Interface mutations in a minibinder designed against Regulator of ribonuclease activity B

A phenylalanine near the end of a helix is the most distinctive residue of the site considered here, on Regulator of ribonuclease activity B from Gammaproteobacteria. A second phenylalanine lies three turns earlier, and an acidic loop and strand run nearby.

Target sequence: MEYLDDPIGFNKMVVESLLADGSDPDAIYEIEHHFSSTDFDKLEKAAVAAFKLEVEVTDAEEFETDDGQIILAFDAITESKLDLDEINKQTEQMQKIADQVKVQYDGWGTEFIEIEE

Starting binder, 75 residues: SREPTIEELLNELRRAAMFSRPEEMADTAERIAEQADPSKRRALEEYAEELRRLDEDSGRRLMEILVDVLDILAQ

The two are predicted to dock like this:
């Protein structure tokens, strides 16, 4: 399931799967929110908007698609427990930024943190 | 072409910040300071001096400086 196909369903599936697989429910995770665009000016506006909301942003990267198109991307980094309500609020905030400046919000990921119990 | 405009320099500044290129960002900030209103010049020059001391791992500080420079020039 891709985030773009079903954002709310994606968030639920990922949170529940990580917890079911043994992720620490009390840990604070770094949530990497993915933004992309073919237009640098729009992507820069997204990064500045996130930064002004005190959200950490990474430097930009360029990717070339199979058909030669250049896509620009950066991540916005937030912190969260693996709590569906918290995650839904964050993805809604990121989607609003993306909509305002007309870039794509590609969803999020995080690193698995295992409990040894 | 002739010397770049403030708008062209601001585009260069934004790119340097976004791709984590502090030396390019510093050079661009100095060029902006040369064209800026005299009342803003010292603040811009101080940012350029700081940028020359930063490296590619200083992305948060580069973004802070970008936002500050944009705000200074919008005043």

All structures and changes in binding are computed, not measured. Each step mutates the template, the best design so far, and mutations carry forward only where a new template is declared. The starting binder cannot be placed reliably on the target.

Step 1 combines Arg60Tyr, Met63Glu and Val67Gln in binder helix 4, and computed binding goes down. Neither design has a dependable pose from which to read contacts. Making two hydrophobic side chains polar may weaken a potential binding face, but the three effects cannot be separated.

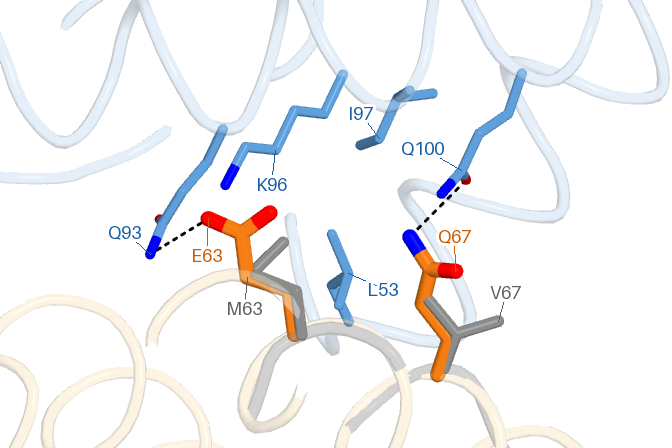
Met63Glu and Val67Gln near target Leu53, Gln93, Lys96, Ile97 and Gln100, with the old binder laid onto the new pose (old side chains gray, new ones orange, target residues blue). The close-ups each come from a single predicted structure, whose polar contacts are dashed; some don't hold up in repeat predictions, and the text doesn't count them.

Step 2, with Phe19Leu in binder helix 1 and Glu64Gly and Val67Ala in helix 4, scores below the template. The pose remains uncertain. All three side chains shrink, and glycine tends to destabilize helices, so either lost surface or a looser fold could contribute.

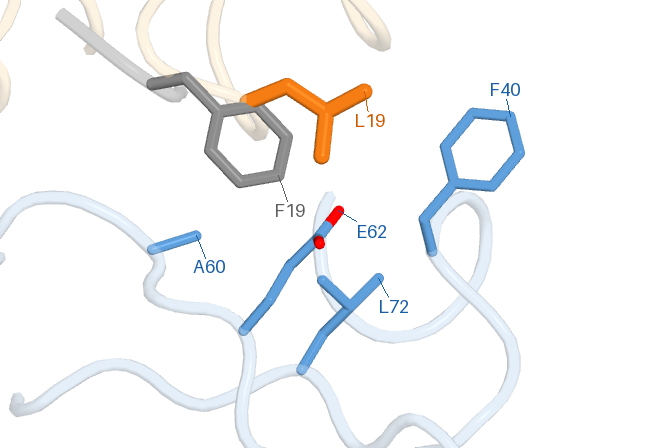
Phe19Leu beside target Phe40, Ala60, Glu62 and Leu72.

In step 3, Asp55Pro in a binder loop leaves computed binding about the same. The proline makes no persistent contact with the target, which may be why stiffening the backbone and removing a charge here matter little.

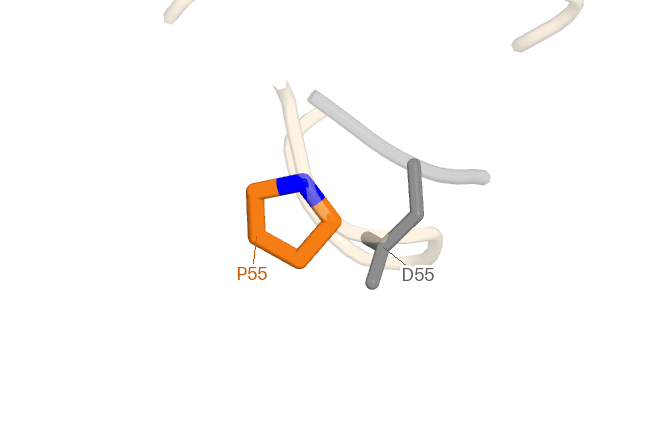
Asp55Pro, with no target residue close enough to draw.

Step 4 makes Leu51Ile in binder helix 3 and scores roughly level with the template. The exchange preserves size and hydrophobicity, and the binder still lacks a settled placement.

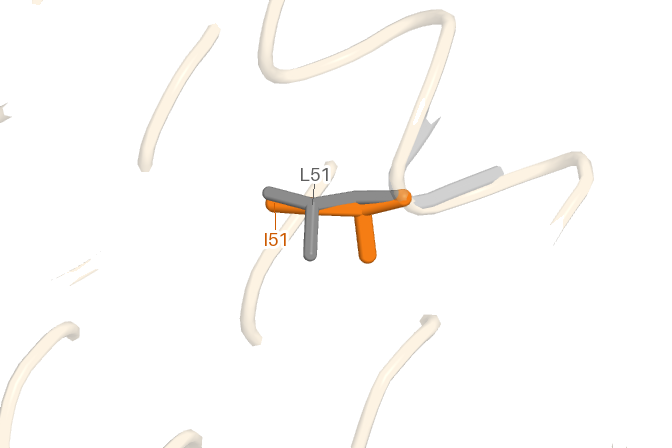
Leu51Ile, with no target residue in drawing range.

Step 5 introduces Phe19Ser in binder helix 1, which underperforms in silico. No trustworthy contacts are available, but the loss on replacing an aromatic ring with a small polar group suggests that hydrophobic bulk is useful here.

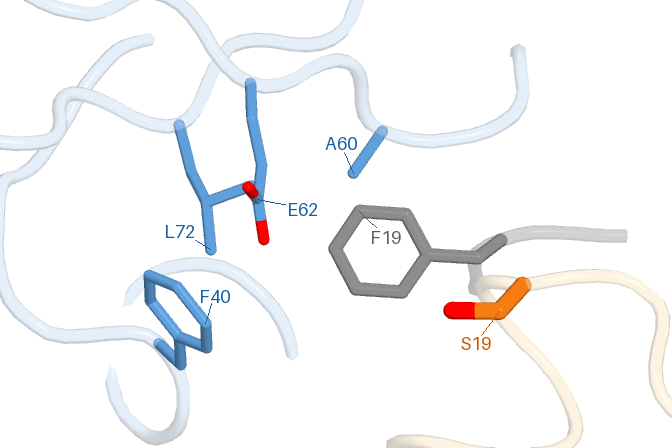
Phe19Ser with target Phe40, Ala60, Glu62 and Leu72.

Arg15Glu, made in the same helix in step 6, is expected to hurt binding. Reversing the charge could cause repulsion from this acidic target, although the uncertain poses identify no particular partner.

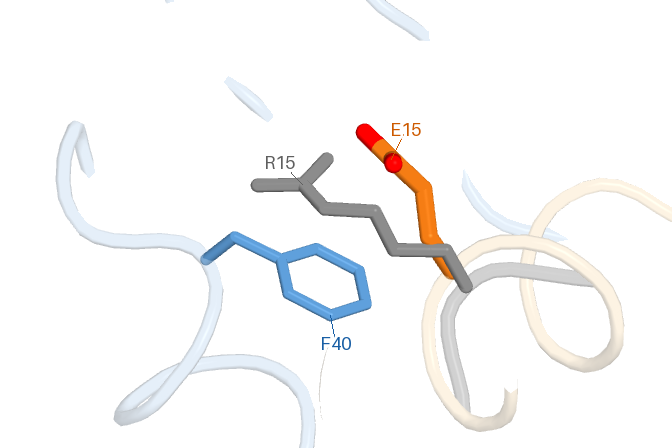
Arg15Glu next to target Phe40.

With Arg60Leu in binder helix 4, step 7 sends computed binding down. A long, positive side chain may suit this position better than a branched hydrocarbon, but there is no reliable complex to confirm it.

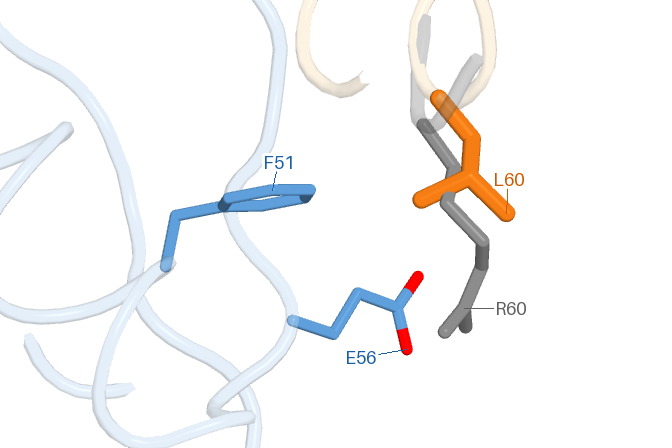
Arg60Leu near target Phe51 and Glu56.

Step 8 places Leu66Phe in binder helix 4, and the variant scores below the template. The larger, rigid ring may be hard to accommodate. With both poses unresolved, the cause stays open.

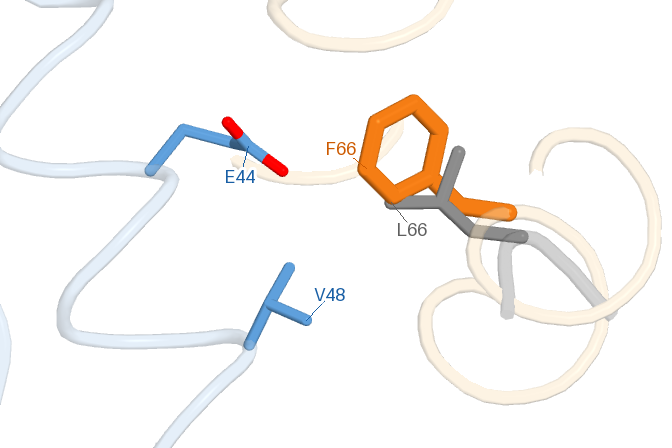
Leu66Phe alongside target Glu44 and Val48.

Step 9 tests Val67Ala alone, and computed binding falls. Contacts again cannot be assigned. Since alanine generally favors helices, lost hydrophobic surface is a likelier cause than a weakened binder helix.

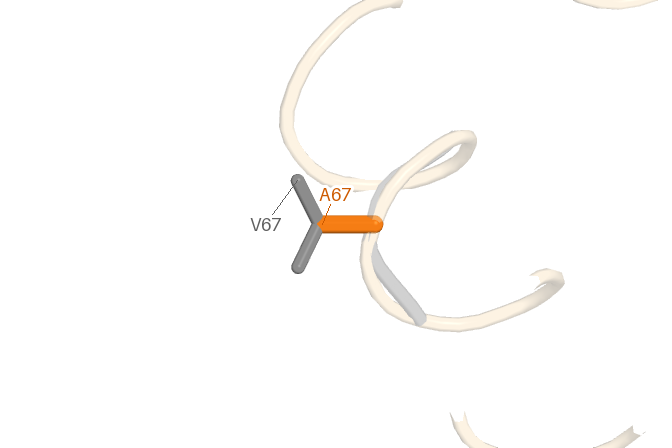
Val67Ala, with the old binder laid onto the new pose and no target residue near enough to draw.

Step 10 joins Arg14Leu and Met18Ile in binder helix 1 with Arg60Lys in helix 4, and the set underperforms in silico. Helix 1 loses a positive charge and trades a flexible side chain for a branched one, but no dependable pose emerges and no single mutation can be blamed.

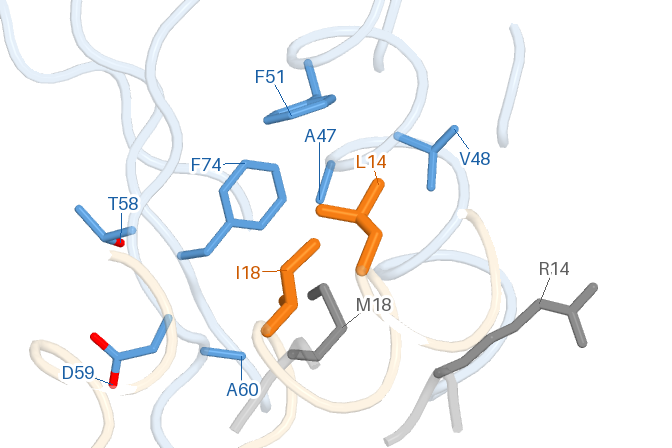
Met18Ile and Arg14Leu with target Ala47, Val48, Phe51, Thr58, Asp59, Ala60 and Phe74.

In step 11, Met63Leu in binder helix 4 makes little difference to computed binding. The placement is still uncertain, though a hydrophobic residue of similar size appears tolerated. The starting design remains the template.

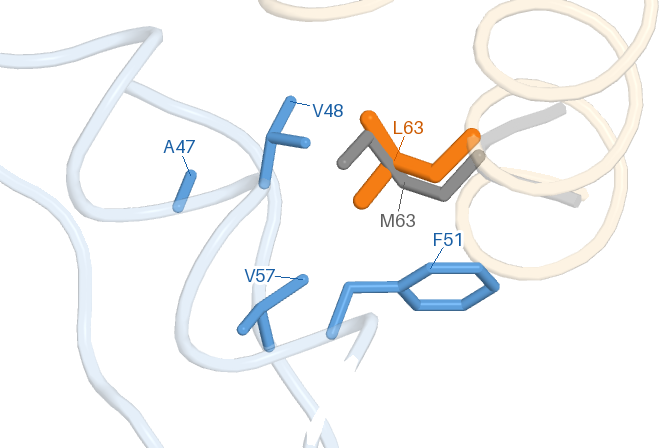
Met63Leu among target Ala47, Val48, Phe51 and Val57.

Step 12 combines Asn11Ser, Glu49Arg and Val67Ile, in binder helices 1, 3 and 4 respectively, and computed binding goes up. The previously unplaced binder now has a defined pose, in which its Ile67 rests against target Val48, Phe51 and Lys52. Binder Ser11 and Arg49 make no lasting target contact. The extra carbon of isoleucine may fill this largely hydrophobic patch better, while Glu49Arg may improve long-range attraction to the acidic target. No mutation is isolated, and all three pass into the new template.

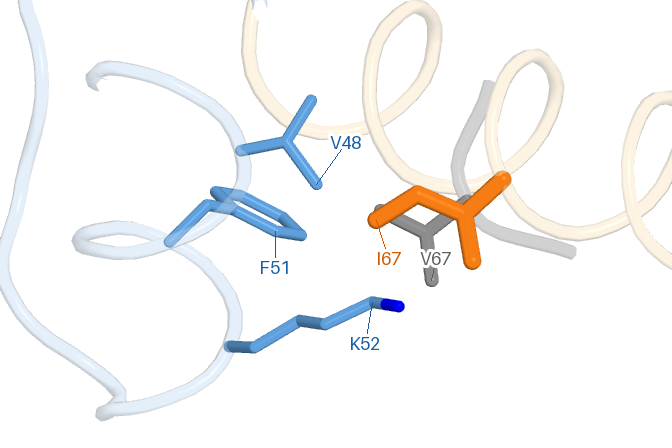
Val67Ile against target Val48, Phe51 and Lys52.

Step 13 makes Ile67Trp and scores far below the template. Where isoleucine fits against target Val48, Phe51 and Lys52, tryptophan leaves the binder without a reliable placement. Its double ring is probably too large for the space between the helices.

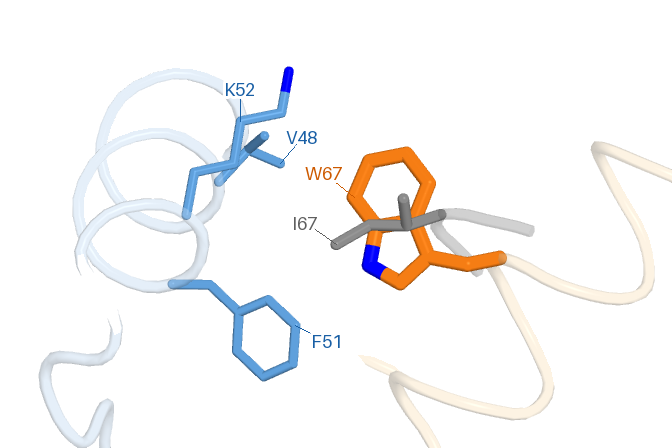
Ile67Trp with target Val48, Phe51 and Lys52.

In step 14, Arg14Val, Phe19Ile and Glu64Asp together send computed binding sharply down. In the template, binder Arg14 lies against target Phe40 and Glu44 and forms a salt bridge with the latter. Binder Phe19 meets target Phe40, Ala60, Glu61 and Glu62, and binder Glu64 touches target Phe51. The variant has no well-defined pose. Each replacement is shorter and may fail to reach its partners, and all three are less favorable in helices, but their shares of the loss are unknown.

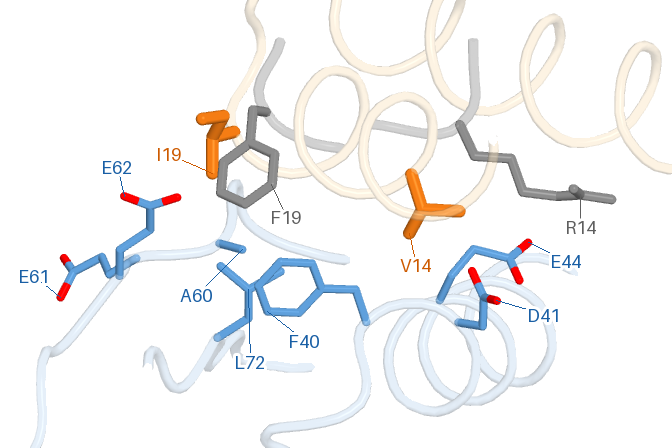
Phe19Ile and Arg14Val with target Phe40, Asp41, Glu44, Ala60, Glu61, Glu62 and Leu72.

Step 15 tests Arg60Lys alone, which scores about even with the template and is not kept. Both side chains lean on target Phe51. Each offers a hydrocarbon stem and a positive tip, which plausibly makes them interchangeable here.

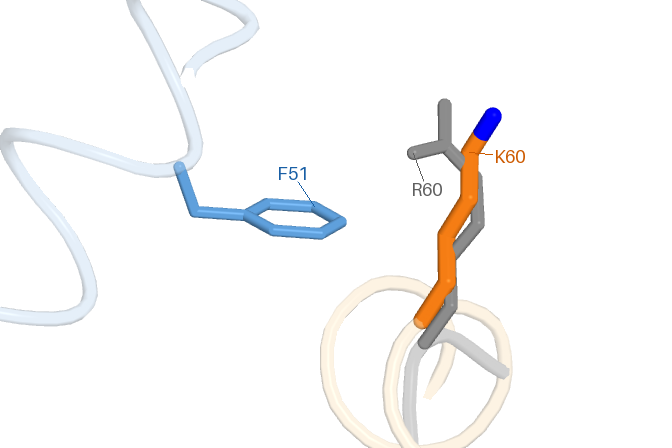
Arg60Lys beside target Phe51.

Step 16 introduces Ser20Gly in the loop after binder helix 1, and the variant outperforms the template in silico by a wide margin. Serine and glycine both merely graze target Asp59, so the contacts do not explain the gain. Glycine permits backbone angles that other residues disfavor and may let the end of the helix settle more easily. This variant becomes the template.

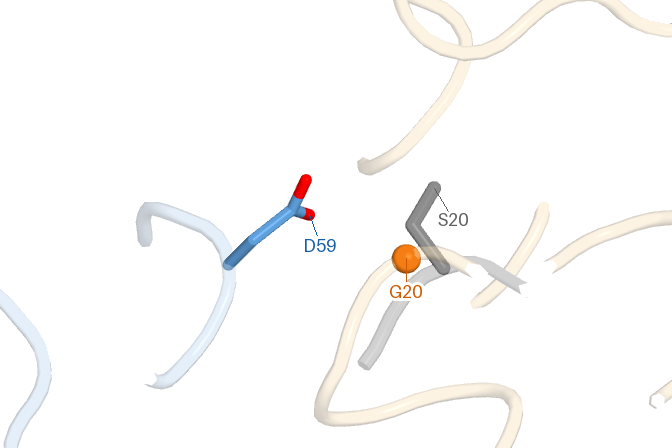
Ser20Gly next to target Asp59.

The mutations of step 17, Met18Ile, Phe19Met and Glu64Val, are expected to hurt binding greatly. Binder Met18 reaches target Phe40, Leu43, Glu44, Ala47 and Ala60, whereas isoleucine keeps only Glu44 and Ala60, including the backbone-to-backbone hydrogen bond with the latter. At binder position 19, methionine retains target Ala60 and Glu61 and gains Glu62, but loses Phe40 and Leu72. Binder Val64 touches target Phe51, as the glutamate does.

Binder Arg14 also parts from target Phe40, so that ring loses several neighbors at once. Poorer burial of this hydrophobic patch is a plausible cause, although no one mutation is isolated. The surviving hydrogen bond is apparently not enough without the packing around it.

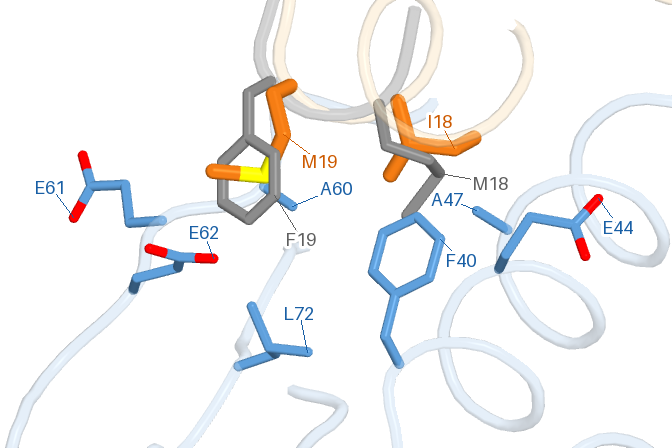
Met18Ile and Phe19Met with target Phe40, Glu44, Ala47, Ala60, Glu61, Glu62 and Leu72.

Step 18 makes Ile67Ala, and computed binding goes down. Isoleucine contacts target Phe51 and Lys52 in this template, while alanine has no consistent partner. Binder Arg60 also loses target Phe51, and binder Met63 loses target Val48. These wider losses suggest that position 67 helps seat helix 4 as a whole, in keeping with the result for alanine in step 9.

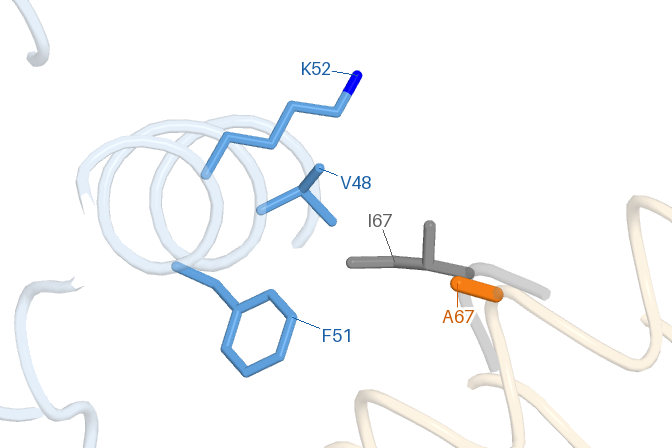
Ile67Ala facing target Val48, Phe51 and Lys52.

Step 19 combines Arg14Ala, Gly20Ser and Arg60Lys, and the variant scores above the template and replaces it. Binder Ala14 still sits against target Phe40 and Glu44, though the salt bridge is gone. Binder Ser20 hydrogen-bonds to target Asp59, which glycine only brushes, and binder Lys60 preserves the contact with target Phe51. Elsewhere, binder Ser11 gains a hydrogen bond to target Asp41, and binder Met63 reaches target Val57.

A small, helix-favoring alanine may let helix 1 sit closer and bring both serines within bonding distance. That would fit the neutral result for Arg60Lys alone and the earlier advantage of glycine when Ser20 makes no such bond. It remains an inference, because Arg14Ala is never tested by itself.

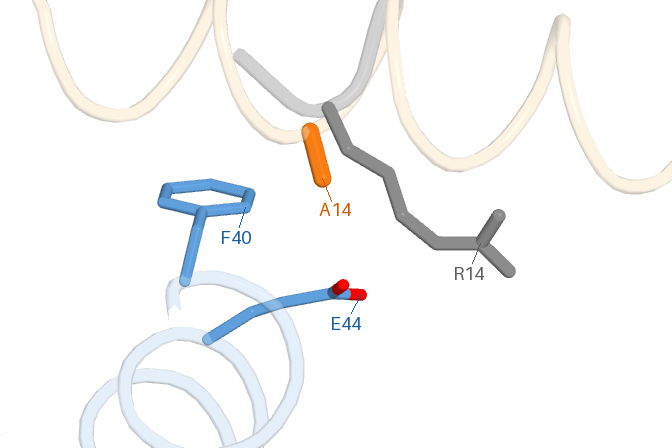
Arg14Ala against target Phe40 and Glu44.

The design from step 19 is the best overall. It scores far above the start, has a confidently predicted interface, and carries Asn11Ser, Arg14Ala, Glu49Arg, Arg60Lys and Val67Ile.

Final binder: SREPTIEELLSELARAAMFSRPEEMADTAERIAEQADPSKRRALEEYARELRRLDEDSGKRLMEILIDVLDILAQ

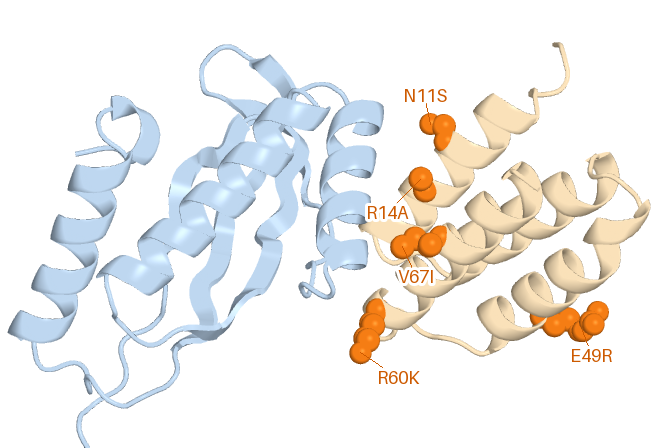
The whole final complex, with the target pale blue, the binder pale orange and side chains that differ from the start as orange spheres.

The predictions favor a binder that covers target Phe40 with one helix and target Phe51 with another. In binder helix 1, they favor a flexible, unbranched Met18, which reaches target Phe40, Leu43 and Ala47 while its backbone bonds to target Ala60, and an aromatic Phe19 beside it. Binder Ala14 and Arg15 complete the cover over target Phe40. At the edges, binder Ser11 and Ser20 offer hydroxyl groups to target Asp41 and Asp59. Binder position 20 appears to depend on context, since glycine is preferred there while Arg14 is present.

In binder helix 4, the predictions favor medium-sized hydrophobic residues facing target Val48 and Phe51. These are isoleucine at binder position 67 and methionine at 63, where leucine scores similarly in the starting design. Long side chains, lysine or arginine at binder position 60 and glutamate at 64, flank target Phe51. The binder substitutions to avoid on the evidence of single mutations are alanine or tryptophan at 67, serine at 19, glutamate at 15, leucine at 60 and phenylalanine at 66. Branched aliphatic residues at binder positions 14, 18 and 19 also appear disfavored, though only from mutations made in combination.